Minibinder variants against a bacterial purine nucleoside phosphorylase

The target was a bacterial purine nucleoside phosphorylase.

Target sequence: MWIDYSKKIDIKNLNIIFNTDNQLPSLGSNTIVSMGQTHSNNVNVIEGSSSKIYQSTDALFTSNKNIALEIKVADCMPIFLFDKKSSFFGVIHAGWRGLADGIIENSIELLKEKHFELDDAEVFIGPSISQKNFEVQSDVMSYFDSKFSIVKDEKIFLSLQKVAIDKFASYGIFNITNINECTHDNLNYHSYRRNKTDKRMKGWIYYNE

Starting binder sequence: QPRYDMTPELVRKLVRAFARGEISEEQYEENVEILMAKPVEEPGMTIDEIVALGQEVVEEVKAEQQ

In silico complex, binder last:
Amino acid sequence: MWIDYSKKIDIKNLNIIFNTDNQLPSLGSNTIVSMGQTHSNNVNVIEGSSSKIYQSTDALFTSNKNIALEIKVADCMPIFLFDKKSSFFGVIHAGWRGLADGIIENSIELLKEKHFELDDAEVFIGPSISQKNFEVQSDVMSYFDSKFSIVKDEKIFLSLQKVAIDKFASYGIFNITNINECTHDNLNYHSYRRNKTDKRMKGWIYYNE
Amino acid sequence: QPRYDMTPELVRKLVRAFARGEISEEQYEENVEILMAKPVEEPGMTIDEIVALGQEVVEEVKAEQQ
């Protein structure tokens, strides 16, 4: 199933699309670059010639509009970060481990180091597991403020999305679109929490002509 | 009075973004809800301080748009 979020971000020629069945998009001349995701806090910026796969990488950024960045998810957040001036775009694979280890902070700090202007930065949070389905234990909660959780029937439920929004807000990045589509509840989406599947949805961020 | 984990710089940036129409009311409210979800004991701002500064920023933006 194809899902096109491009109209929700309203940036000329910038696209965000997903496929739930591992079908590849037709992108014309764009080169697809992917990540060997490990739930780490490792971030890379593509400068010049690119590999087709960045191993041990959970966030990837570029200013090269000939590149389409690919992410794989099945409950972890696919976070897209870009700016209105089209000076950069990128993707962050953010589950609870990456969030706890500072993947968002590392991404923002690397972009600042590379002299990208973040005043016009925008965030799109794609399909991921919702708070009501993300039960965690005290070991996971020890990394996060209780304000990001709720207790129901003596169980603790963490919002990955609230954690991410709080981190972006602390950097003054407030233009955040959260799609609020749960991968666990939507049977067309793949969810590791639902059935331990090895299958993943794929998402892409890219500029067309 | 409870204090929240906000700085004057952050309040100014958030309110300015909203007053200029750079973020929607829904985005503004979600940011406020998360930033002010829990009081802090460390240095922060009271709600009266946040509201007063926010009102100053709204007036500043209105003056810029004349």

All structures and binding outcomes here came from computational prediction, and none was measured by experiment.

The first variant put glycine in place of Leu10, lysine in place of Glu22 and phenylalanine in place of Ile23, and it ranked far worse than the starting design. Binder Leu10, in helix 1, and Ile23, in the following loop, had both rested against target Phe174, while Glu22 had made a backbone hydrogen bond to target Asn175. The variant could not be placed reliably on the target. Removing one hydrophobic side chain and enlarging another may have spoiled the fit around the aromatic ring.

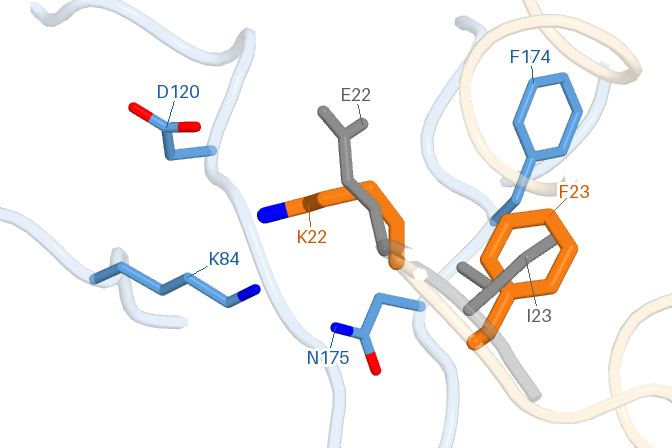
Lysine in place of Glu22 and phenylalanine in place of Ile23, laid onto the earlier pose near target Phe174 and Asn175, with old side chains gray, new ones orange and target residues blue. Throughout, dashed lines are the polar contacts of just the one model drawn; some don't hold up in repeat predictions, and the text doesn't count them.

Isoleucine in place of Leu14, leucine in place of Ile34, glutamine in place of Leu35 and glutamate in place of Ala37 were together predicted to be severely damaging. In the starting design, Leu14 had touched target Phe174 and Ala37 had touched target Lys147. Binder Ile34 and Leu35, in helix 2, had lain along the target helix bearing Lys162, Ile165, Asp166 and Ala169. No dependable binding mode emerged, and the loss could not be traced to any one mutation.

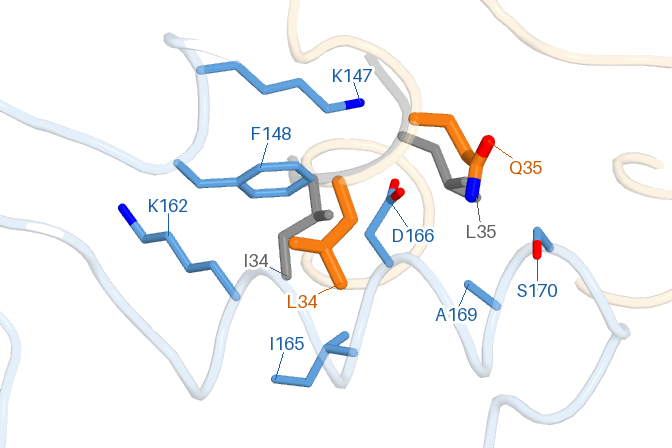
Leucine in place of Ile34 and glutamine in place of Leu35, laid onto the earlier pose beside target Lys162, Ile165, Asp166 and Ala169.

With alanine in place of Leu14 as the only mutation, predicted binding was greatly reduced. The alanine still reached target Phe174, but binder Lys13 lost its contact with that residue, and binder Gln27 lost its hydrogen bonds to target Asn175 and the Ile176 backbone. New contacts with target Gly172 and Lys84 did not compensate. The bulk of leucine probably helped to seat the binder against the ring.

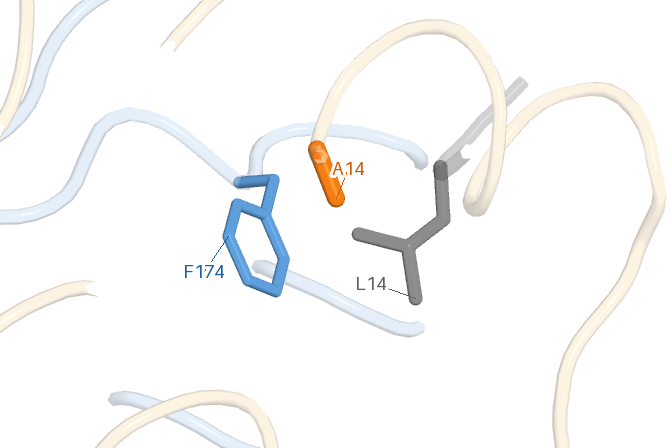
Alanine in place of Leu14, shown with target Phe174.

The next variant combined arginine in place of Leu14, tyrosine in place of Asn31, tryptophan in place of Ile34 and phenylalanine in place of Leu35. It was far inferior by the score. Binder Asn31, in helix 2, had packed against target Phe174 and hydrogen-bonded to its backbone, and the variant's own position on the target was uncertain. Every replacement was larger than the original, so crowding was a plausible cause, as was putting a charge beside the ring.

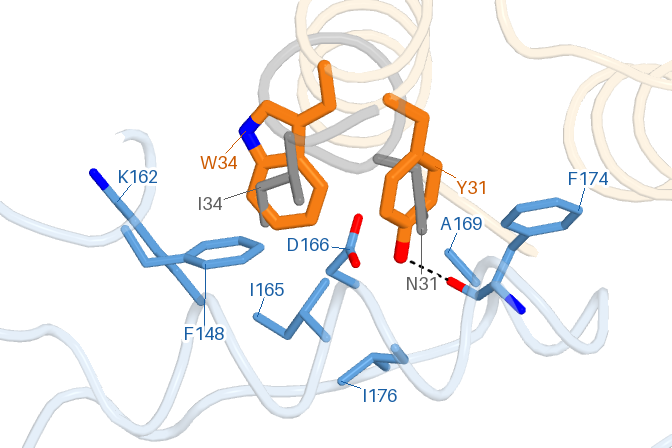
Tryptophan in place of Ile34 and tyrosine in place of Asn31, with target Lys162, Ile165, Asp166 and Phe174.

Valine in place of Ile34 ranked better than the starting design, and this variant became the current lead. The valine kept the packing against target Lys162, Ile165 and Asp166, although the backbone hydrogen bond to target Lys147 was lost. Binder Glu30 gained a hydrogen bond to target Asn178. Valine is branched like isoleucine but one carbon smaller, which may have let helix 2 settle more comfortably against the target helix.

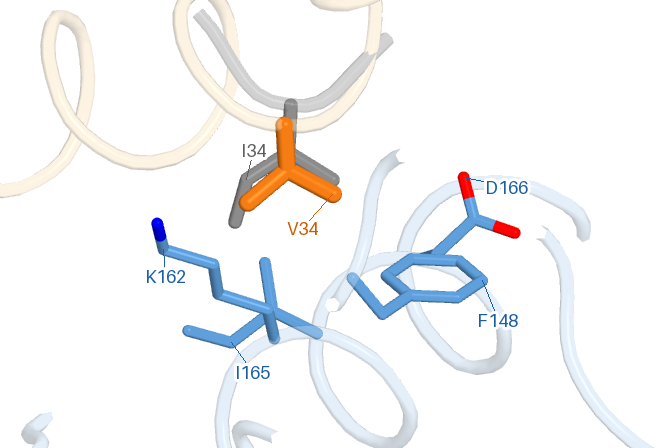
Valine in place of Ile34, with target Phe148, Lys162, Ile165 and Asp166.

Threonine in place of Gln27, tryptophan in place of Val34, methionine in place of Leu35 and asparagine in place of Lys38 were predicted to destabilize the complex greatly. In the current lead, Gln27 had hydrogen-bonded to target Asn175 and the Ile176 backbone, and Lys38, in the loop after helix 2, had formed a salt bridge with target Asp145. The variant had no credible docked structure. Shortening the first side chain, neutralizing the second or forcing a large ring into position 34 could each have contributed.

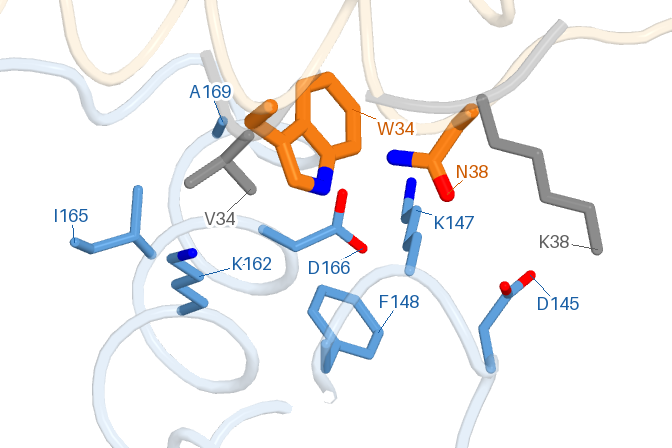
Tryptophan in place of Val34 and asparagine in place of Lys38, laid onto the earlier pose near target Asp145, Lys147, Lys162 and Ile165.

Histidine in place of Gln27, tried alone, ranked far worse than the current lead. Like the glutamine, it hydrogen-bonded to target Asn175 and the Ile176 backbone and packed against Ile176. The visible loss was elsewhere, in the bond between binder Glu30 and target Asn178. The contacts did not readily explain so large a drop.

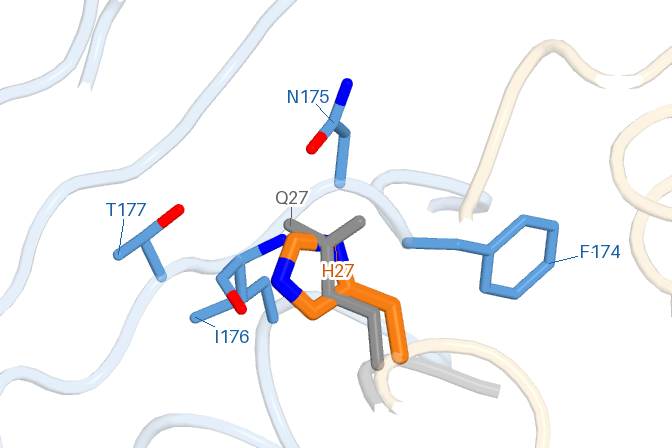
Histidine in place of Gln27, with target Phe174, Asn175, Ile176 and Thr177.

Valine in place of Ile23 left predicted binding essentially unchanged, and the current lead was kept. The smaller side chain still lay against target Phe174 and Asn175, and binder Gln27 added some packing with Asn175. The extra carbon of isoleucine appeared dispensable in this loop.

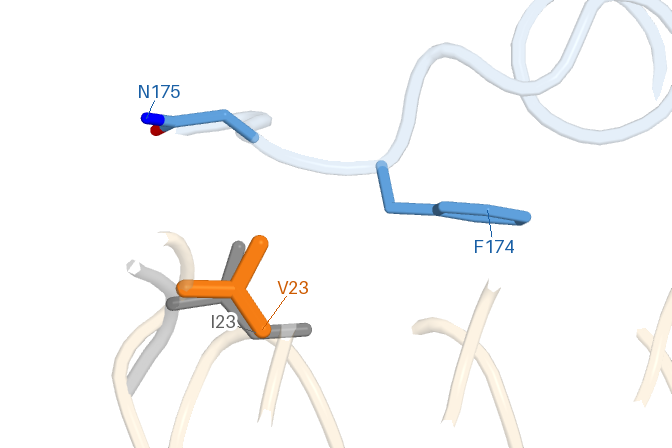
Valine in place of Ile23, with target Phe174 and Asn175.

A variant with valine in place of Leu14, glutamine in place of Ile23, lysine in place of Glu30 and valine in place of Leu35 was much inferior by the score. Its placement on the target was too uncertain for contacts to be read. Of the two mutated residues that had touched target Phe174, one became smaller and the other polar. The charge was also reversed at position 30, which had contacted target Ile165 and Asn178. Any of these might have weakened the modelled interface.

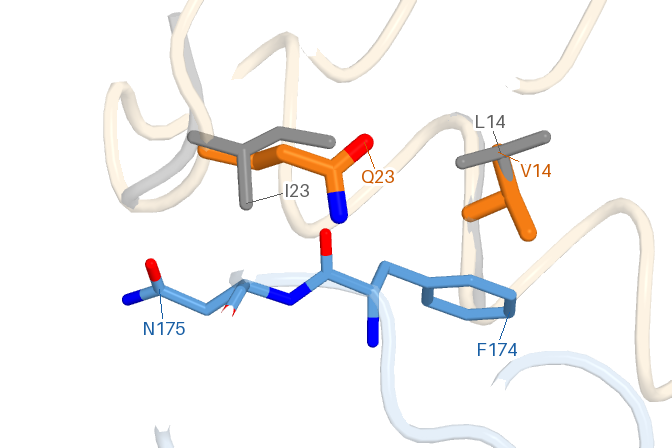
Glutamine in place of Ile23 and valine in place of Leu14, laid onto the earlier pose at target Phe174 and Asn175.

Asparagine in place of Gln27 sharply reduced predicted binding. The shorter amide bonded to the backbone of target Phe174 and Ile176, but gave up the hydrogen bond to Asn175 and the packing on Ile176. Binder Glu30 again lost its bond to target Asn178, while binder Lys13 gained contact with target Gly172. Taken with the histidine result, this suggested that glutamine's particular reach and flexibility mattered, beyond the ability to form hydrogen bonds.

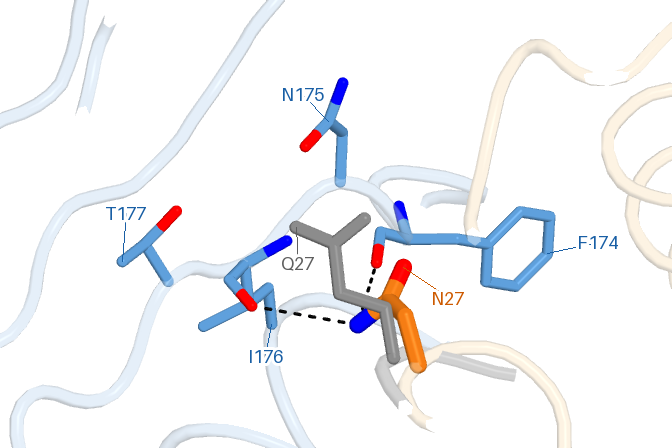
Asparagine in place of Gln27, with target Phe174, Asn175, Ile176 and Thr177.

Methionine in place of Ala17, lysine in place of Arg20 and valine in place of Asn31 were jointly predicted to be advantageous, and all were carried into the current lead. Binder Met17, in helix 1, reached target Phe174, where alanine had made no lasting contact. Val31 gave up the hydrogen bond to the Phe174 backbone but still packed against that residue, and position 20 stayed clear of the target. Binder Lys13 also gained packing and a hydrogen bond at the backbone of target Gly172. A more hydrophobic enclosure for the ring was a likely explanation, although no mutation was tested separately.

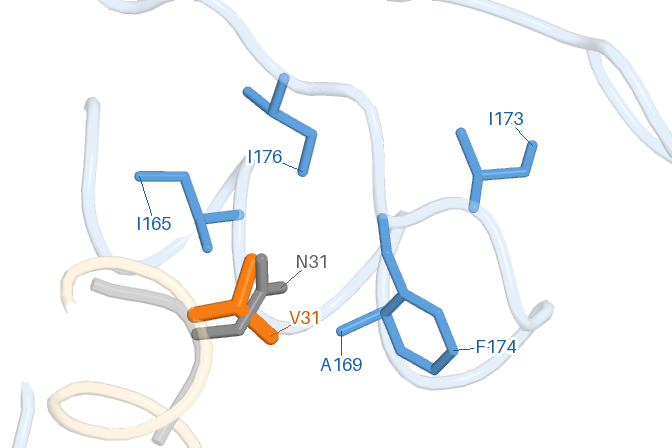
Valine in place of Asn31, with target Ile165, Ala169, Phe174 and Ile176.

Proline in place of Asp5, methionine in place of Glu30, glycine in place of Glu42 and alanine in place of Glu59 gave a variant that was superior by the score, and it took over as the current lead. Only position 30 touched the target consistently. Methionine there kept the contact with target Ile165 and traded Asn178 for packing on Ile176, so the hydrogen bond to Asn178 was evidently not essential. Binder Leu10 also gained contact with target Ser170. A nonpolar chain plausibly suited the two isoleucines, but the other mutations, which each removed a negative charge, may have shared in the gain.

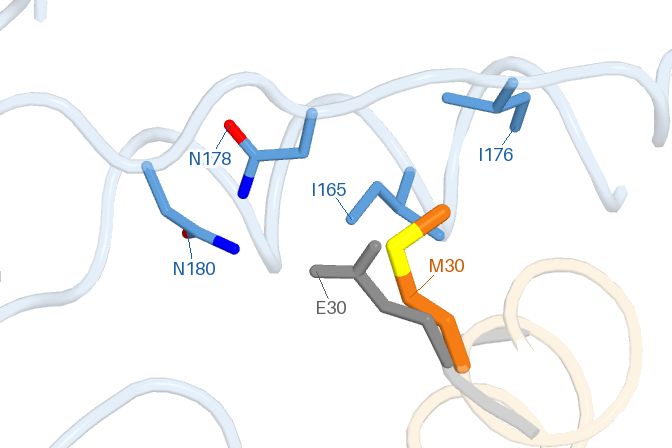
Methionine in place of Glu30, with target Ile165, Ile176, Asn178 and Asn180.

Serine in place of Glu33, asparagine in place of Val34 and phenylalanine in place of Leu35 ranked far below the current lead. Binder Glu33 had only grazed target Lys162, whereas Val34 had packed against target Lys162, Ile165 and Asp166, and Leu35 against Ala169. No trustworthy arrangement of the complex was found. A polar amide could have been a poor substitute for valine next to Ile165.

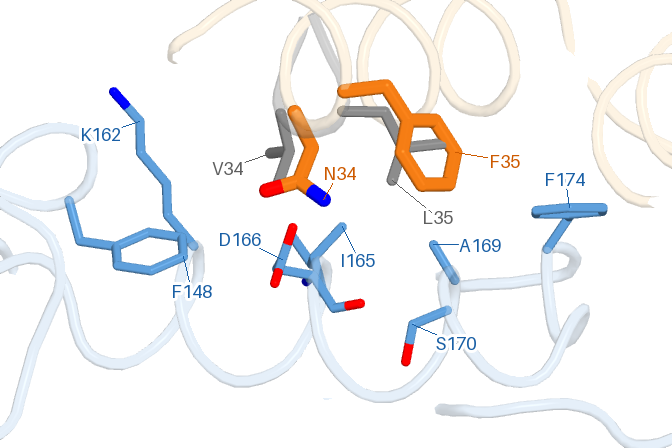
Asparagine in place of Val34 and phenylalanine in place of Leu35, laid onto the earlier pose by target Ile165, Asp166, Ala169 and Phe174.

On its own, phenylalanine in place of Leu35 was predicted to be tolerated, with no clear gain, and it was not adopted. The ring kept the contact with target Ala169 and also reached target Phe174. Among other additions, binder Val31 touched target Ala169 and binder Glu33 formed a salt bridge with target Lys162, so extra contacts did not guarantee a better rank. The result pointed to positions 33 and 34, or the combination, as the trouble in the preceding variant.

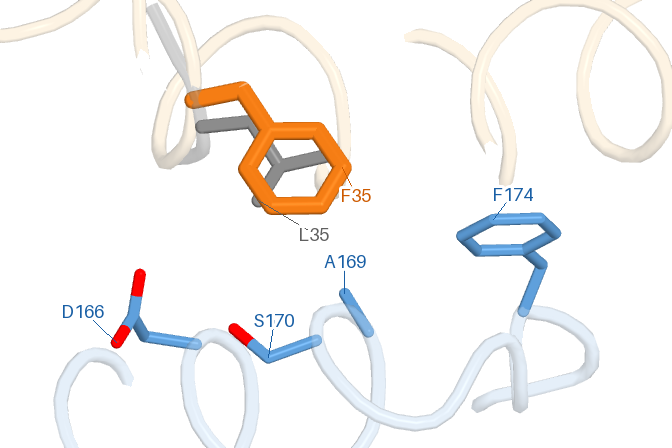
Phenylalanine in place of Leu35, with target Asp166, Ala169, Ser170 and Phe174.

Aspartate in place of Leu10, tyrosine in place of Gln27 and threonine in place of Lys38 were predicted to be heavily damaging. In the current lead, Leu10 had rested on target Ser170 and Phe174, Gln27 had bonded to target Asn175, Ile176 and Thr177, and Lys38 had bonded to target Asp145 and Ser146. The variant lacked a well-defined position on the target. It had put a charge beside the aromatic ring and disturbed both polar anchors, and these effects could not be separated.

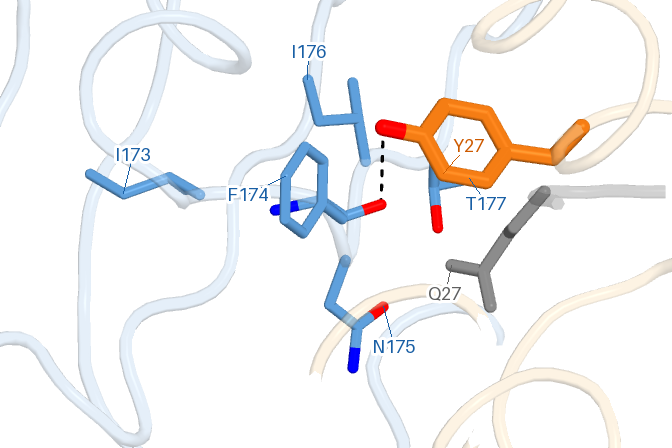
Tyrosine in place of Gln27, with target Phe174, Asn175, Ile176 and Thr177.

Leucine in place of Lys13 was predicted to destabilize the complex severely. The lysine, in helix 1, had hydrogen-bonded to the backbone of target Asp119 and Gly172 while lying against Gly172 and Phe174. This single mutation left no reliable binding mode. A leucine side chain can pack but cannot donate hydrogen bonds, so lysine's amino group was probably important for holding this edge of the interface.

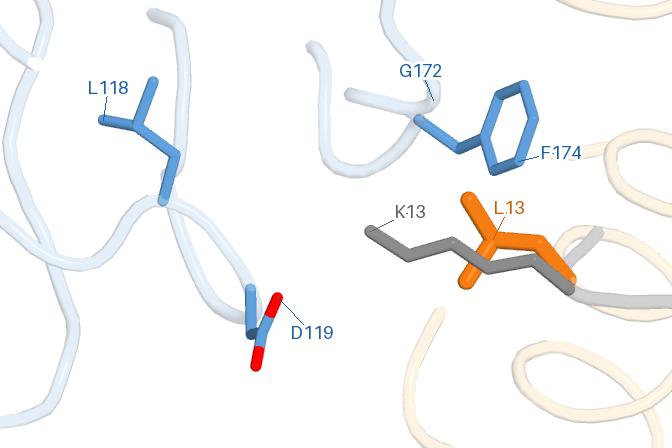
Leucine in place of Lys13, laid onto the earlier pose near target Leu118, Asp119, Gly172 and Phe174.

Aspartate in place of Glu33 ranked about level with the current lead, which was retained. The glutamate had made only marginal contact with target Lys162, and the shorter aspartate made no persistent contact with the target. That interaction apparently contributed little.

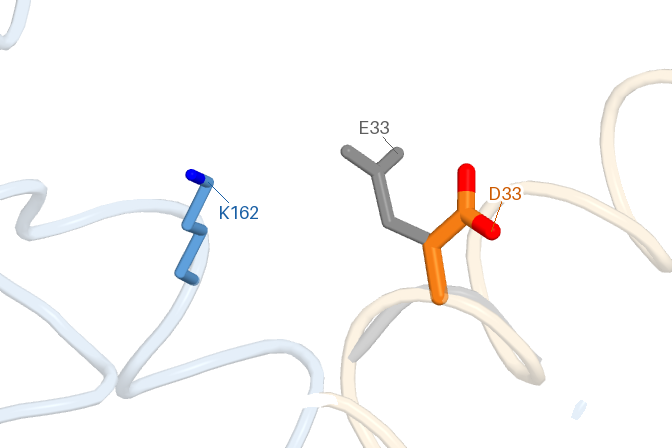
Aspartate in place of Glu33, with target Lys162.

The best design overall was the variant that introduced Met30. It ranked far better than the starting design, and its interface was predicted with confidence. The mutations it carried were Pro5, Met17, Lys20, Met30, Val31, Val34, Gly42 and Ala59.

Final binder sequence: QPRYPMTPELVRKLVRMFAKGEISEEQYEMVVEVLMAKPVEGPGMTIDEIVALGQEVVAEVKAEQQ

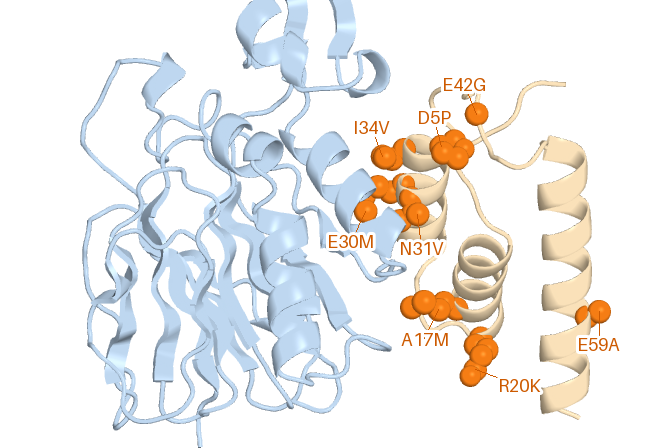
The whole final complex, with the target pale blue, the binder pale orange and side chains that differ from the start as orange spheres.

Overall, the predictions favored a hydrophobic enclosure around target Phe174, supplied by binder Leu10, Leu14, Met17, Ile23 and Val31. Leucine was much preferred to alanine at position 14, while valine served as well as isoleucine at 23. Along the target helix, they favored a small branched side chain at 34, with valine ahead of isoleucine, and accepted leucine or phenylalanine at 35. Methionine at 30 covered target Ile165 and Ile176, although it, Met17 and Val31 were only tested alongside other mutations.

The predictions also favored keeping specific polar anchors: binder Lys13 for the backbone of target Asp119 and Gly172, and binder Gln27 for target Asn175, Ile176 and Thr177. Binder Lys38 paired with target Asp145, but was never changed alone, and position 33 accepted either acidic residue. The clearest mutations to avoid were alanine at 14, leucine at 13, and histidine or asparagine at 27. Charged or polar replacements at 10, 14 and 23, and tryptophan or asparagine at 34, also appeared unfavorable, though only in variants with several mutations.